# Mutating a nanobody against a DUF1569 protein

The target was a DUF1569 domain-containing protein from Bacteroidota.

Target sequence: MIATKNKKEFLTQQVNELLKNLKPDTEPAFGLMTPQHMVEHLTLGIKISVKRHGEPEDPPTEKQLGFQRFIKNGAILKHKPSDKTKADLPELIYDNIEEAIEEIAVGVERFYNHYEANPGFKCCNKFFGELGFTDLELFHYQHFRFHFWQFGLLEKYP

Starting nanobody, numbered sequentially along the chain: EVKLVESGGGLVQPGGSLRLSCAASGFISSMSLTGWYRQTPGKQRDLVADITSGDSTYYGDSVKGRFTISRDNTKNTVYLQMNSLKPEDTAVYYCARIVLIFFLLREYWGQGTQVTVSS

This is the structural model for those sequences.
Amino acid sequence: MIATKNKKEFLTQQVNELLKNLKPDTEPAFGLMTPQHMVEHLTLGIKISVKRHGEPEDPPTEKQLGFQRFIKNGAILKHKPSDKTKADLPELIYDNIEEAIEEIAVGVERFYNHYEANPGFKCCNKFFGELGFTDLELFHYQHFRFHFWQFGLLEKYP
Amino acid sequence: EVKLVESGGGLVQPGGSLRLSCAASGFISSMSLTGWYRQTPGKQRDLVADITSGDSTYYGDSVKGRFTISRDNTKNTVYLQMNSLKPEDTAVYYCARIVLIFFLLREYWGQGTQVTVSS
């Protein structure tokens, strides 16, 4: 059952329960990330979604509009074939996966607290220009579920 | 390293059709924007059409209704079907793929393929 009404419930509650099944050596179904790379990747994404980097383009660039359309149209990700090597992975920030997992919960809590306190706030960056809470929540909902499915924590995606 | 290979260009009479292909290899992102741009000598590249990794499309006004962008995930290939071609469509067509890699934006461009619409 997909909890379409419950993006907040998924991100604030189910994420922590599902991560209990993630082990340091869990193999992804595809791609090169380790479990810790995946957790840190999700954490970085949610932490930057409450920030403004630079001044917004007015009007947004064609590339920014393209990424906004992706998100607004459902933000459904898909895996694709790759021949990348592990040398292309970013360096890990945390000492171990347990610390990295704790930071997801911190990031999710800060995300919701920020937009509850600042409902009109727009995240700003060079990827999509400006987006607000509704678009960002949808993106995080799909992004977490995609990678959880990638690592066997969810049986289905989308 | 990501490589984009365009094919399908050529010489065609007005009213004709061509199908451009853009095959990608090297690196695959789950979040990307792939598009076709065209350039005539002395001018900037113009966006013709693009498609997101979520299959949302965009068409420039001059090609809307005549061109169709699509993708084949199994071959990691994006196509541009160009119908009812006009002399004004003559240009070098470039495939571009814009990806988010660990929250860094990367642009990859093909070498270009010539499309000539002439009697």
């Amino acid at each position: 059952m997909i909890a379409t009404k419950n993006k907040k419930e998924f991100l604030t509650q189910q994420v922590n329960e599902l991560l209990k099944n993630l082990k340091p050596d869990t193999e992804p179904a595809f791609g090169l990330m380790t479990p810790q790379h995946m957790v840190e990747h999700l954490t970085l994404g949610i932490k930057i979604s409450v920030k403004r980097h630079g001044e917004p383009e007015d009007p947004p660039t064609e590339k920014q509009l393209g990424f906004q359309r992706f998100i607004k149209n459902g933000a459904i990700l898909k895996h694709k074939p790759s021949d990348k090597t592990k040398a292309d992975l970013p360096e890990l920030i945390y000492d171990n996966i347990e610390e990295a997992i704790e930071e997801i919960a911190v990031g999710v809590e800060r995300f919701y607290n920020h937009y509850e306190a600042n409902p009109g706030f727009k995240c700003c960056n060079k990827f999509f220009g400006e987006l607000g809470f509704t678009d960002l929540e949808l993106f995080h909902y799909q992004h977490f579920r995609f990678h959880f499915w990638q690592f066997g924590l969810l049986e289905k995606y989308p | 390293e990501v490589k984009l290979v365009e094919s399908g260009g050529g010489l065609v009479q007005p009213g004709g059709s061509l199908r451009l292909s853009c095959a990608a290899s090297g690196f695959i992102s789950s979040m990307s924007l792939t598009g076709w741009y065209r350039q005539t000598p002395g001018k900037q590249r113009d966006l013709v059409a693009d498609i997101t990794s979520g299959d949302s499309t965009y068409y420039g006004d001059s090609v809307k209704g005549r061109f169709t962008i699509s993708r084949d995930n199994t071959k990691n290939t994006v196509y541009l079907q160009m119908n009812s071609l006009k002399p004004e469509d003559t240009a070098v067509y470039y495939c571009a793929r814009i990806v988010l890699i660990f929250f860094l934006l990367r642009e990859y461009w093909g070498q270009g393929t010539q499309v000539t619409v002439s009697s």

All structures and binding effects here were computed rather than measured, so they may be mistaken.

The first variant, F103S/E107Q in the nanobody's CDR3, was a large predicted loss. In the starting parent, F103 lay against target H41, L44, G45, I48 and F127, while E107 formed a salt bridge with target K63. Without the ring and the charge, the nanobody could not be placed reliably. Either mutation could have been responsible.

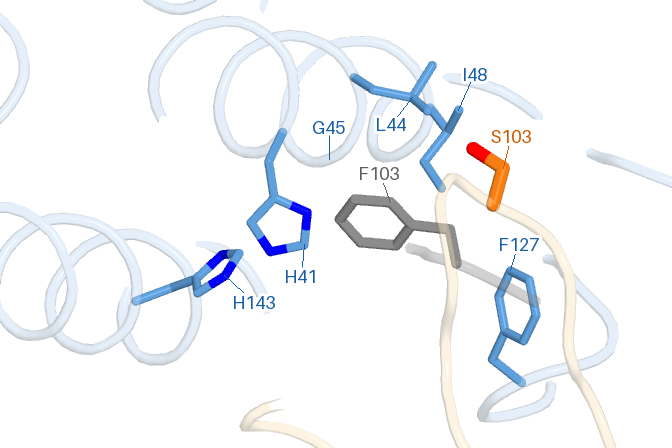
F103S beside target H41, L44, I48 and F127, with the old side chain gray, the new one orange and target residues blue. Dashes in these pictures mark polar contacts in a single prediction; a bond that most other predictions lack is treated as absent in the text.

G54W, in CDR2, was predicted to be severely damaging. The glycine had only grazed target F70, N73 and I76, and the variant had no dependable binding mode. There may have been too little room for tryptophan.

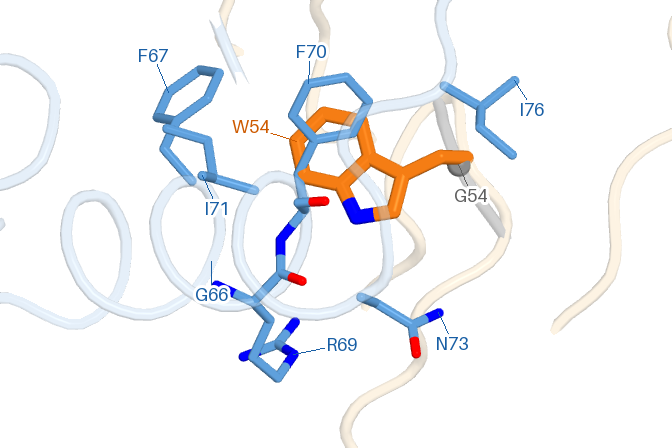
G54W laid onto the parent's pose, near target F70, N73 and I76.

I28D/Y58D underperformed badly in silico. I28 in CDR1 had rested on the target's K80, P81 and S82 loop, while Y58 in CDR2 brushed target R69. Trading both bulky side chains for short acids left the pose uncertain, and their effects could not be separated.

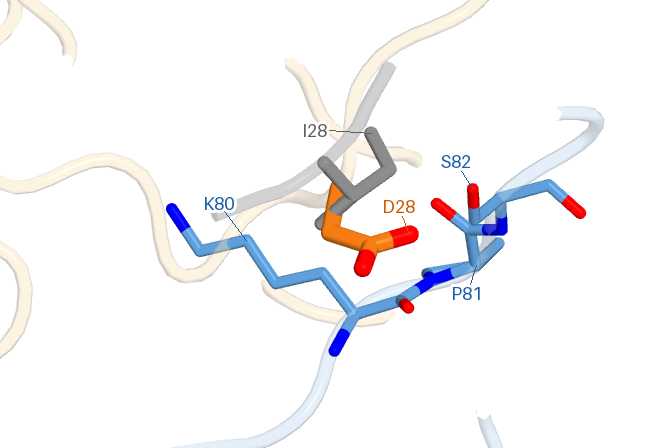
I28D laid onto the parent's pose, beside target K80, P81 and S82.

D50Y was a much poorer predicted binder. This CDR2 aspartate had made a salt bridge with target R69, which neutral tyrosine could not replace. Losing that pairing may explain why no convincing complex emerged.

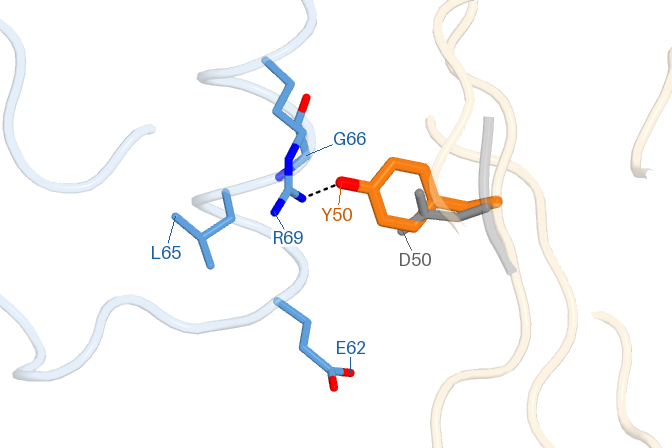
D50Y with target E62, L65, G66 and R69.

M31W, in CDR1, was computed to be favorable and became the new parent. Methionine had touched target F67, F70 and F139, whereas tryptophan met F70, F139 and H143. Its broad ring probably filled this aromatic patch better. Elsewhere, nanobody S53 and R71 gained hydrogen bonds to the backbone of target K78, and R71 no longer sat near the like charges of target K78 and K80.

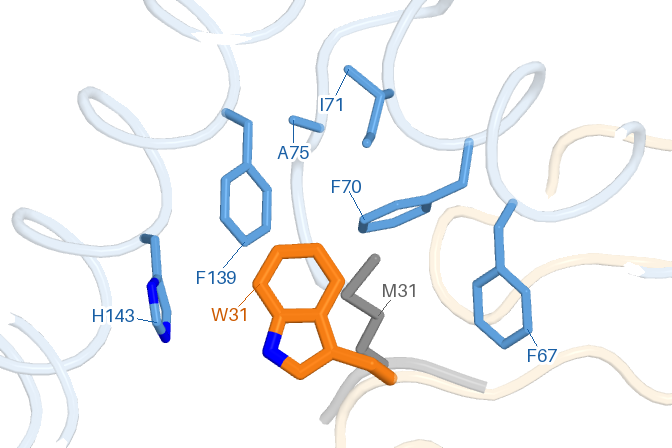
M31W among target F67, F70, F139 and H143.

Next door, S30D brought a large predicted loss. The serine had made only glancing contact with target L77 and H79, and the variant could not be placed with confidence. The contacts gave no clear cause, though partly burying a charge could have been costly.

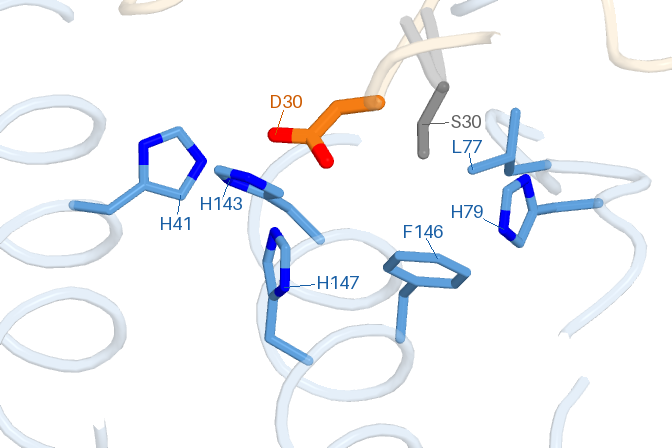
S30D laid onto the parent's pose, near target L77, H79 and F146.

T52N was predicted to be advantageous and was carried forward. Like threonine, the asparagine in CDR2 leaned on target F70, but it also hydrogen bonded to the backbone of target G66, suggesting that the amide's longer reach helped. Nanobody Y58 settled against target R69 and framework N73 against target H79, although R71 lost its bond to target K78.

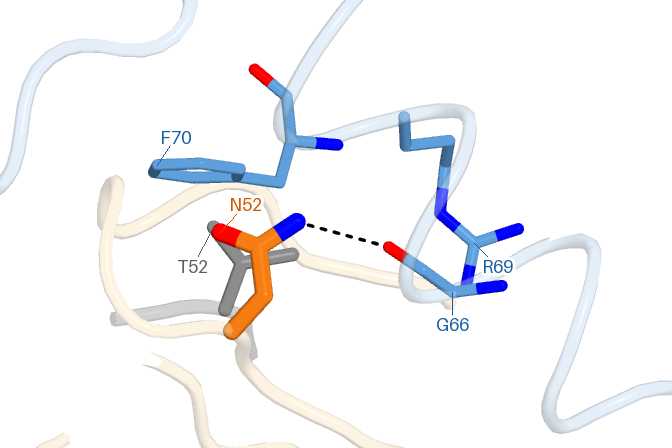
T52N with target G66, R69 and F70.

G54D/L100I outperformed the parent in silico, and both mutations were kept. D54 packed against target F70, hydrogen bonded to target N73 and made a backbone hydrogen bond with target K78. In CDR3, I100 touched target F67 and F127 just as leucine had. Nanobody F27 and I28 also picked up contacts with target P81 and S82, respectively. A compact polar residue seemed to fit position 54 where tryptophan had not, but neither mutation was tried alone, so neither could take the credit.

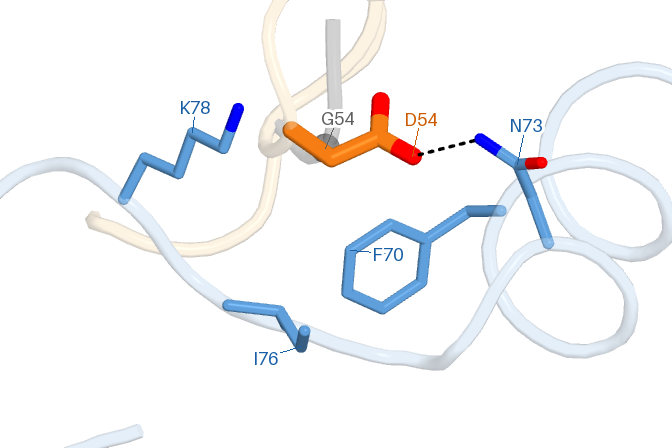
G54D with target F70, N73, I76 and K78.

L105K, in CDR3, was computed to be strongly unfavorable. Lysine kept leucine's contact with target F127, while over in CDR1, F27 lost target T85 and I28 lost its packing and backbone hydrogen bond with target S82. A positive charge may have been a poor match for a greasy surface near target K63 and K126.

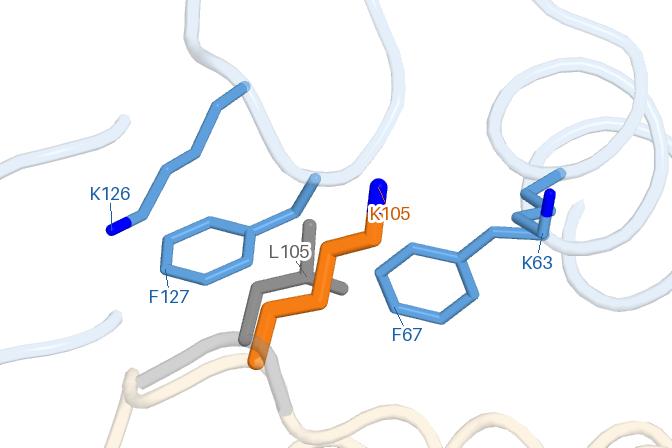
L105K near target K63, F67, K126 and F127.

W31F was predicted to be tolerated, with no real change, so the parent kept W31. In this background both rings contacted target F67, F70, L77 and F139, though nanobody S30 lost a hydrogen bond to the backbone of target H79. The patch apparently accepted either aromatic residue.

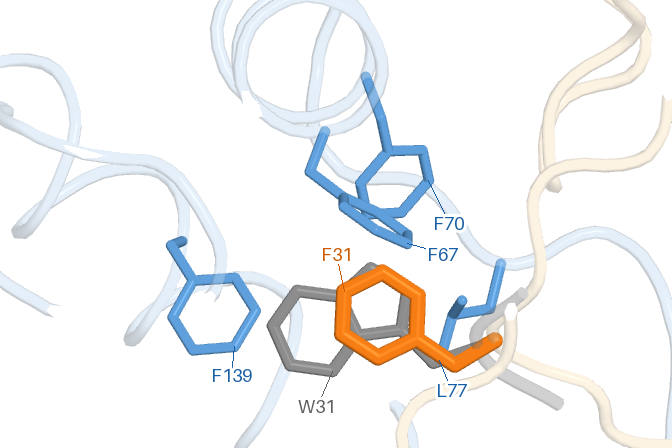
W31F among target F67, F70, L77 and F139.

D55Y/L105V was a far poorer predicted binder. D55 in CDR2 had touched and hydrogen bonded to target H79, whereas tyrosine lay against target K78. Valine retained target F127 and added K63, and the CDR1 contacts with target S82 and T85 disappeared again. The missing H79 bond was a plausible cause, but valine could also have contributed.

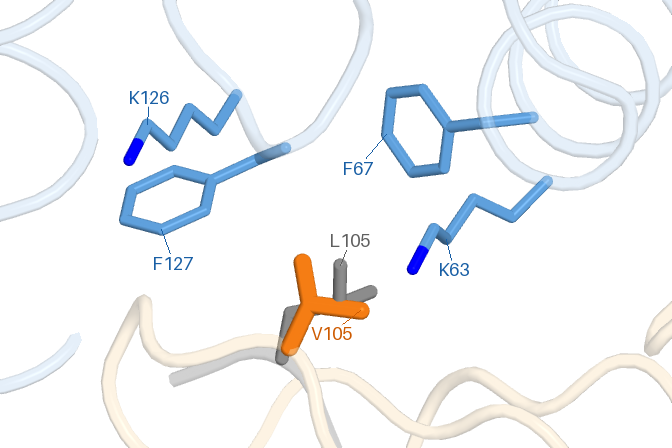
L105V near target K63, F67, K126 and F127.

G26N was neutral in silico and was not adopted. Neither residue at this CDR1 position engaged the target steadily. The variant also shed the same contacts with target S82 and T85, so their loss alone probably did not explain the L105K and D55Y/L105V results.

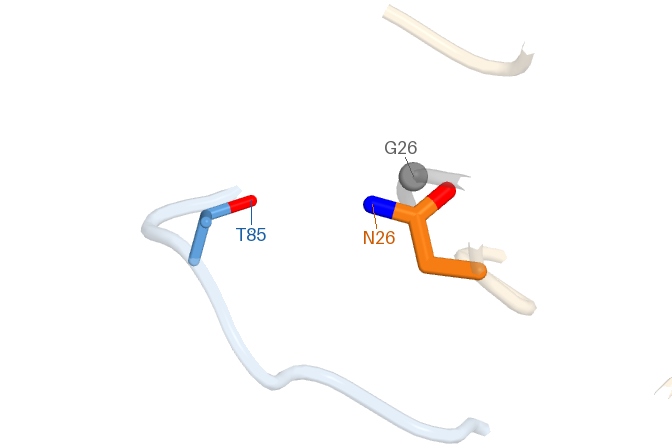
G26N with target T85.

N52D/I101Y produced a steep predicted loss and no trustworthy pose. Aspartate lacked the amide that let N52 donate a hydrogen bond to the backbone of target G66. I101 in CDR3 had no lasting target contact, but a bulkier tyrosine there might have interfered too.

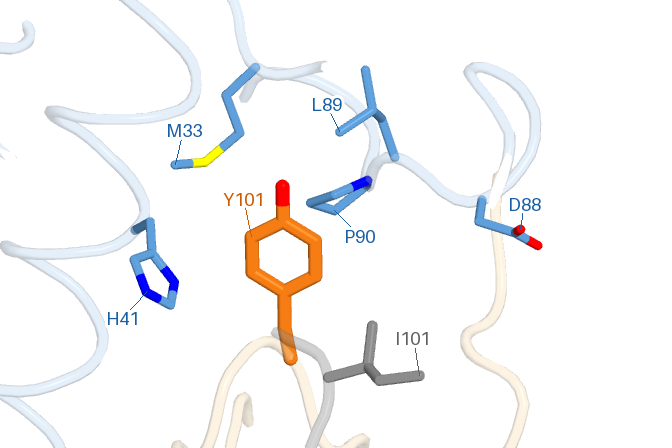
I101Y near target M33, H41, L89 and P90.

D55T was predicted to be highly damaging, leaving the nanobody's placement unresolved. Threonine, neutral and branched, probably could not reproduce aspartate's hydrogen bond and packing with target H79. Unlike the earlier double mutation, this variant isolated the importance of D55.

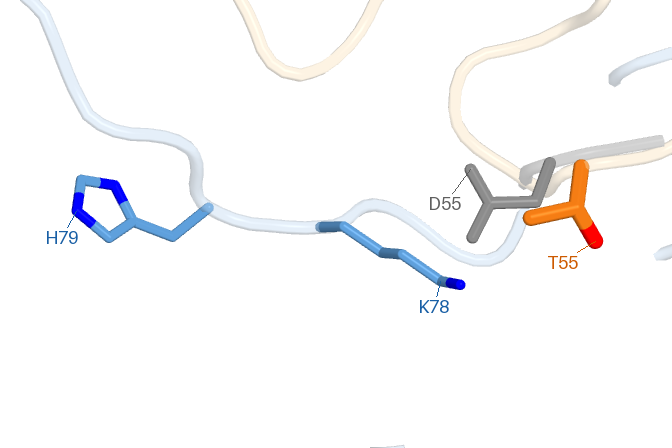
D55T beside target K78 and H79.

L105M was computed to be about as good as the parent, which stayed unchanged. Methionine preserved the contact with target F127, and no other contacts shifted. Set against lysine, it suggested that this position preferred a nonpolar side chain.

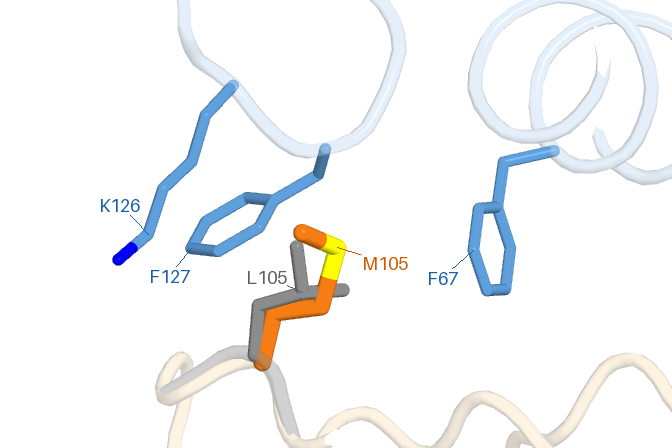
L105M near target F67, K126 and F127.

I28S underperformed by a wide margin in silico. Isoleucine's packing and backbone bond with target S82 gave way to a hydrogen bond to the backbone of target D83 and contact with K84. Nanobody F27 lost target P81 and T85, and S30 traded its bond to target H79 for contact with F146. The small polar residue seemed to let CDR1 shift along the target, and the new contacts evidently did not compensate.

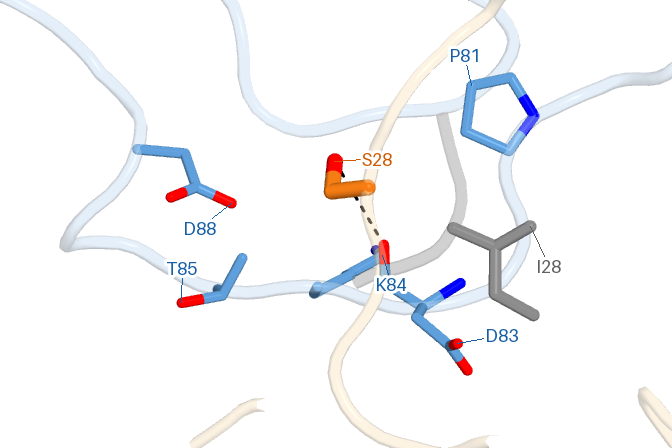
I28S, with the parent laid onto the variant's pose, near target P81, D83, K84 and T85.

N52S was computed to be very unfavorable. Serine only skimmed target F70 and made no bond to target G66, probably because it was too short. CDR1 also lost contacts with target H79, P81 and T85.

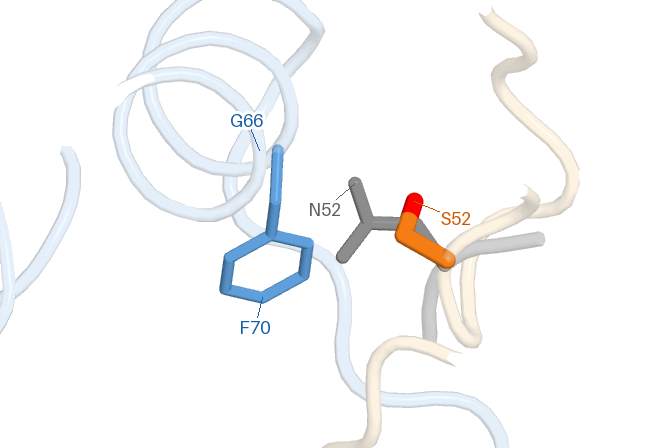
N52S with target G66 and F70.

D50K, in CDR2, came out as a heavy predicted loss. It put a positive charge where aspartate had formed a salt bridge with target R69, and no reliable complex resulted. Repulsion may have played a part, but neutral tyrosine had also fared badly here, suggesting that the lost salt bridge was the shared cause.

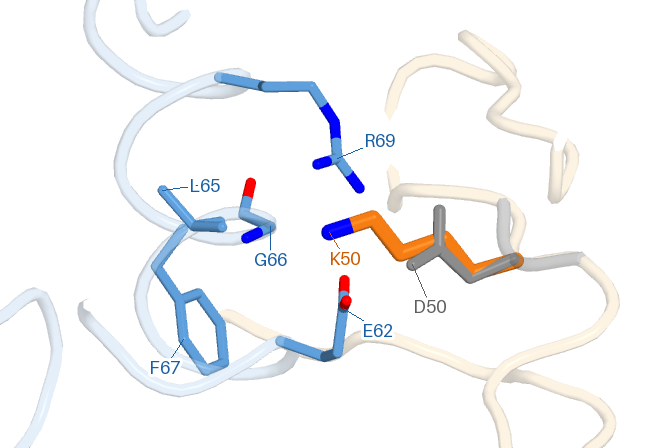
D50K laid onto the parent's pose, near target E62, L65, G66 and R69.

The best design overall carried M31W/T52N/G54D/L100I. It was a far better predicted binder than the start, with a confidently modelled interface.

Final sequence: EVKLVESGGGLVQPGGSLRLSCAASGFISSWSLTGWYRQTPGKQRDLVADINSDDSTYYGDSVKGRFTISRDNTKNTVYLQMNSLKPEDTAVYYCARIVIIFFLLREYWGQGTQVTVSS

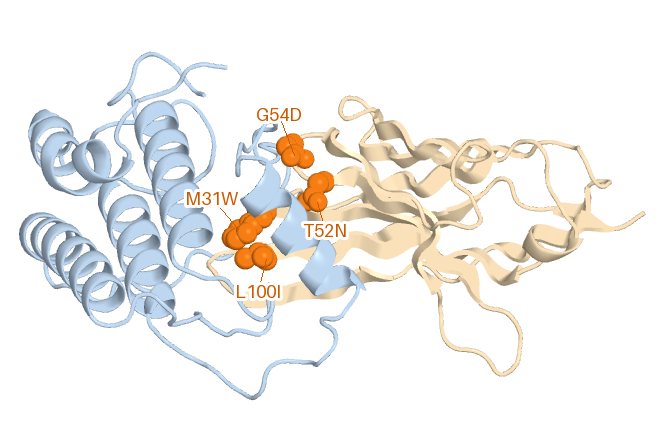
The final complex, with the target pale blue, the nanobody pale orange and the side chains of M31W/T52N/G54D/L100I as orange spheres.

Taken together, the predictions favored a binder with hydrophobic anchors and a closely fitted polar CDR2. Position 31 did best with tryptophan or phenylalanine against target F67, F70, L77 and F139. In CDR3, the favored design held F103 against the target helix spanning H41 to I48, F102 against target M33, H41, L89 and P90, and E107 paired with target K63, though none of these was tested alone. Nonpolar residues at 100 and 105 covered target F127, with leucine or methionine serving at 105.

In CDR2, the predictions favored D50 for target R69, N52 for the backbone of target G66 and D55 for target H79, along with D54 near target N73, which was only tested with I100. In CDR1, they favored keeping I28 against the target loop around S82. They argued against great bulk at 54, aspartate at 30, lysine at 105, serine at 28 or 52, and giving up the acid at 50 or 55.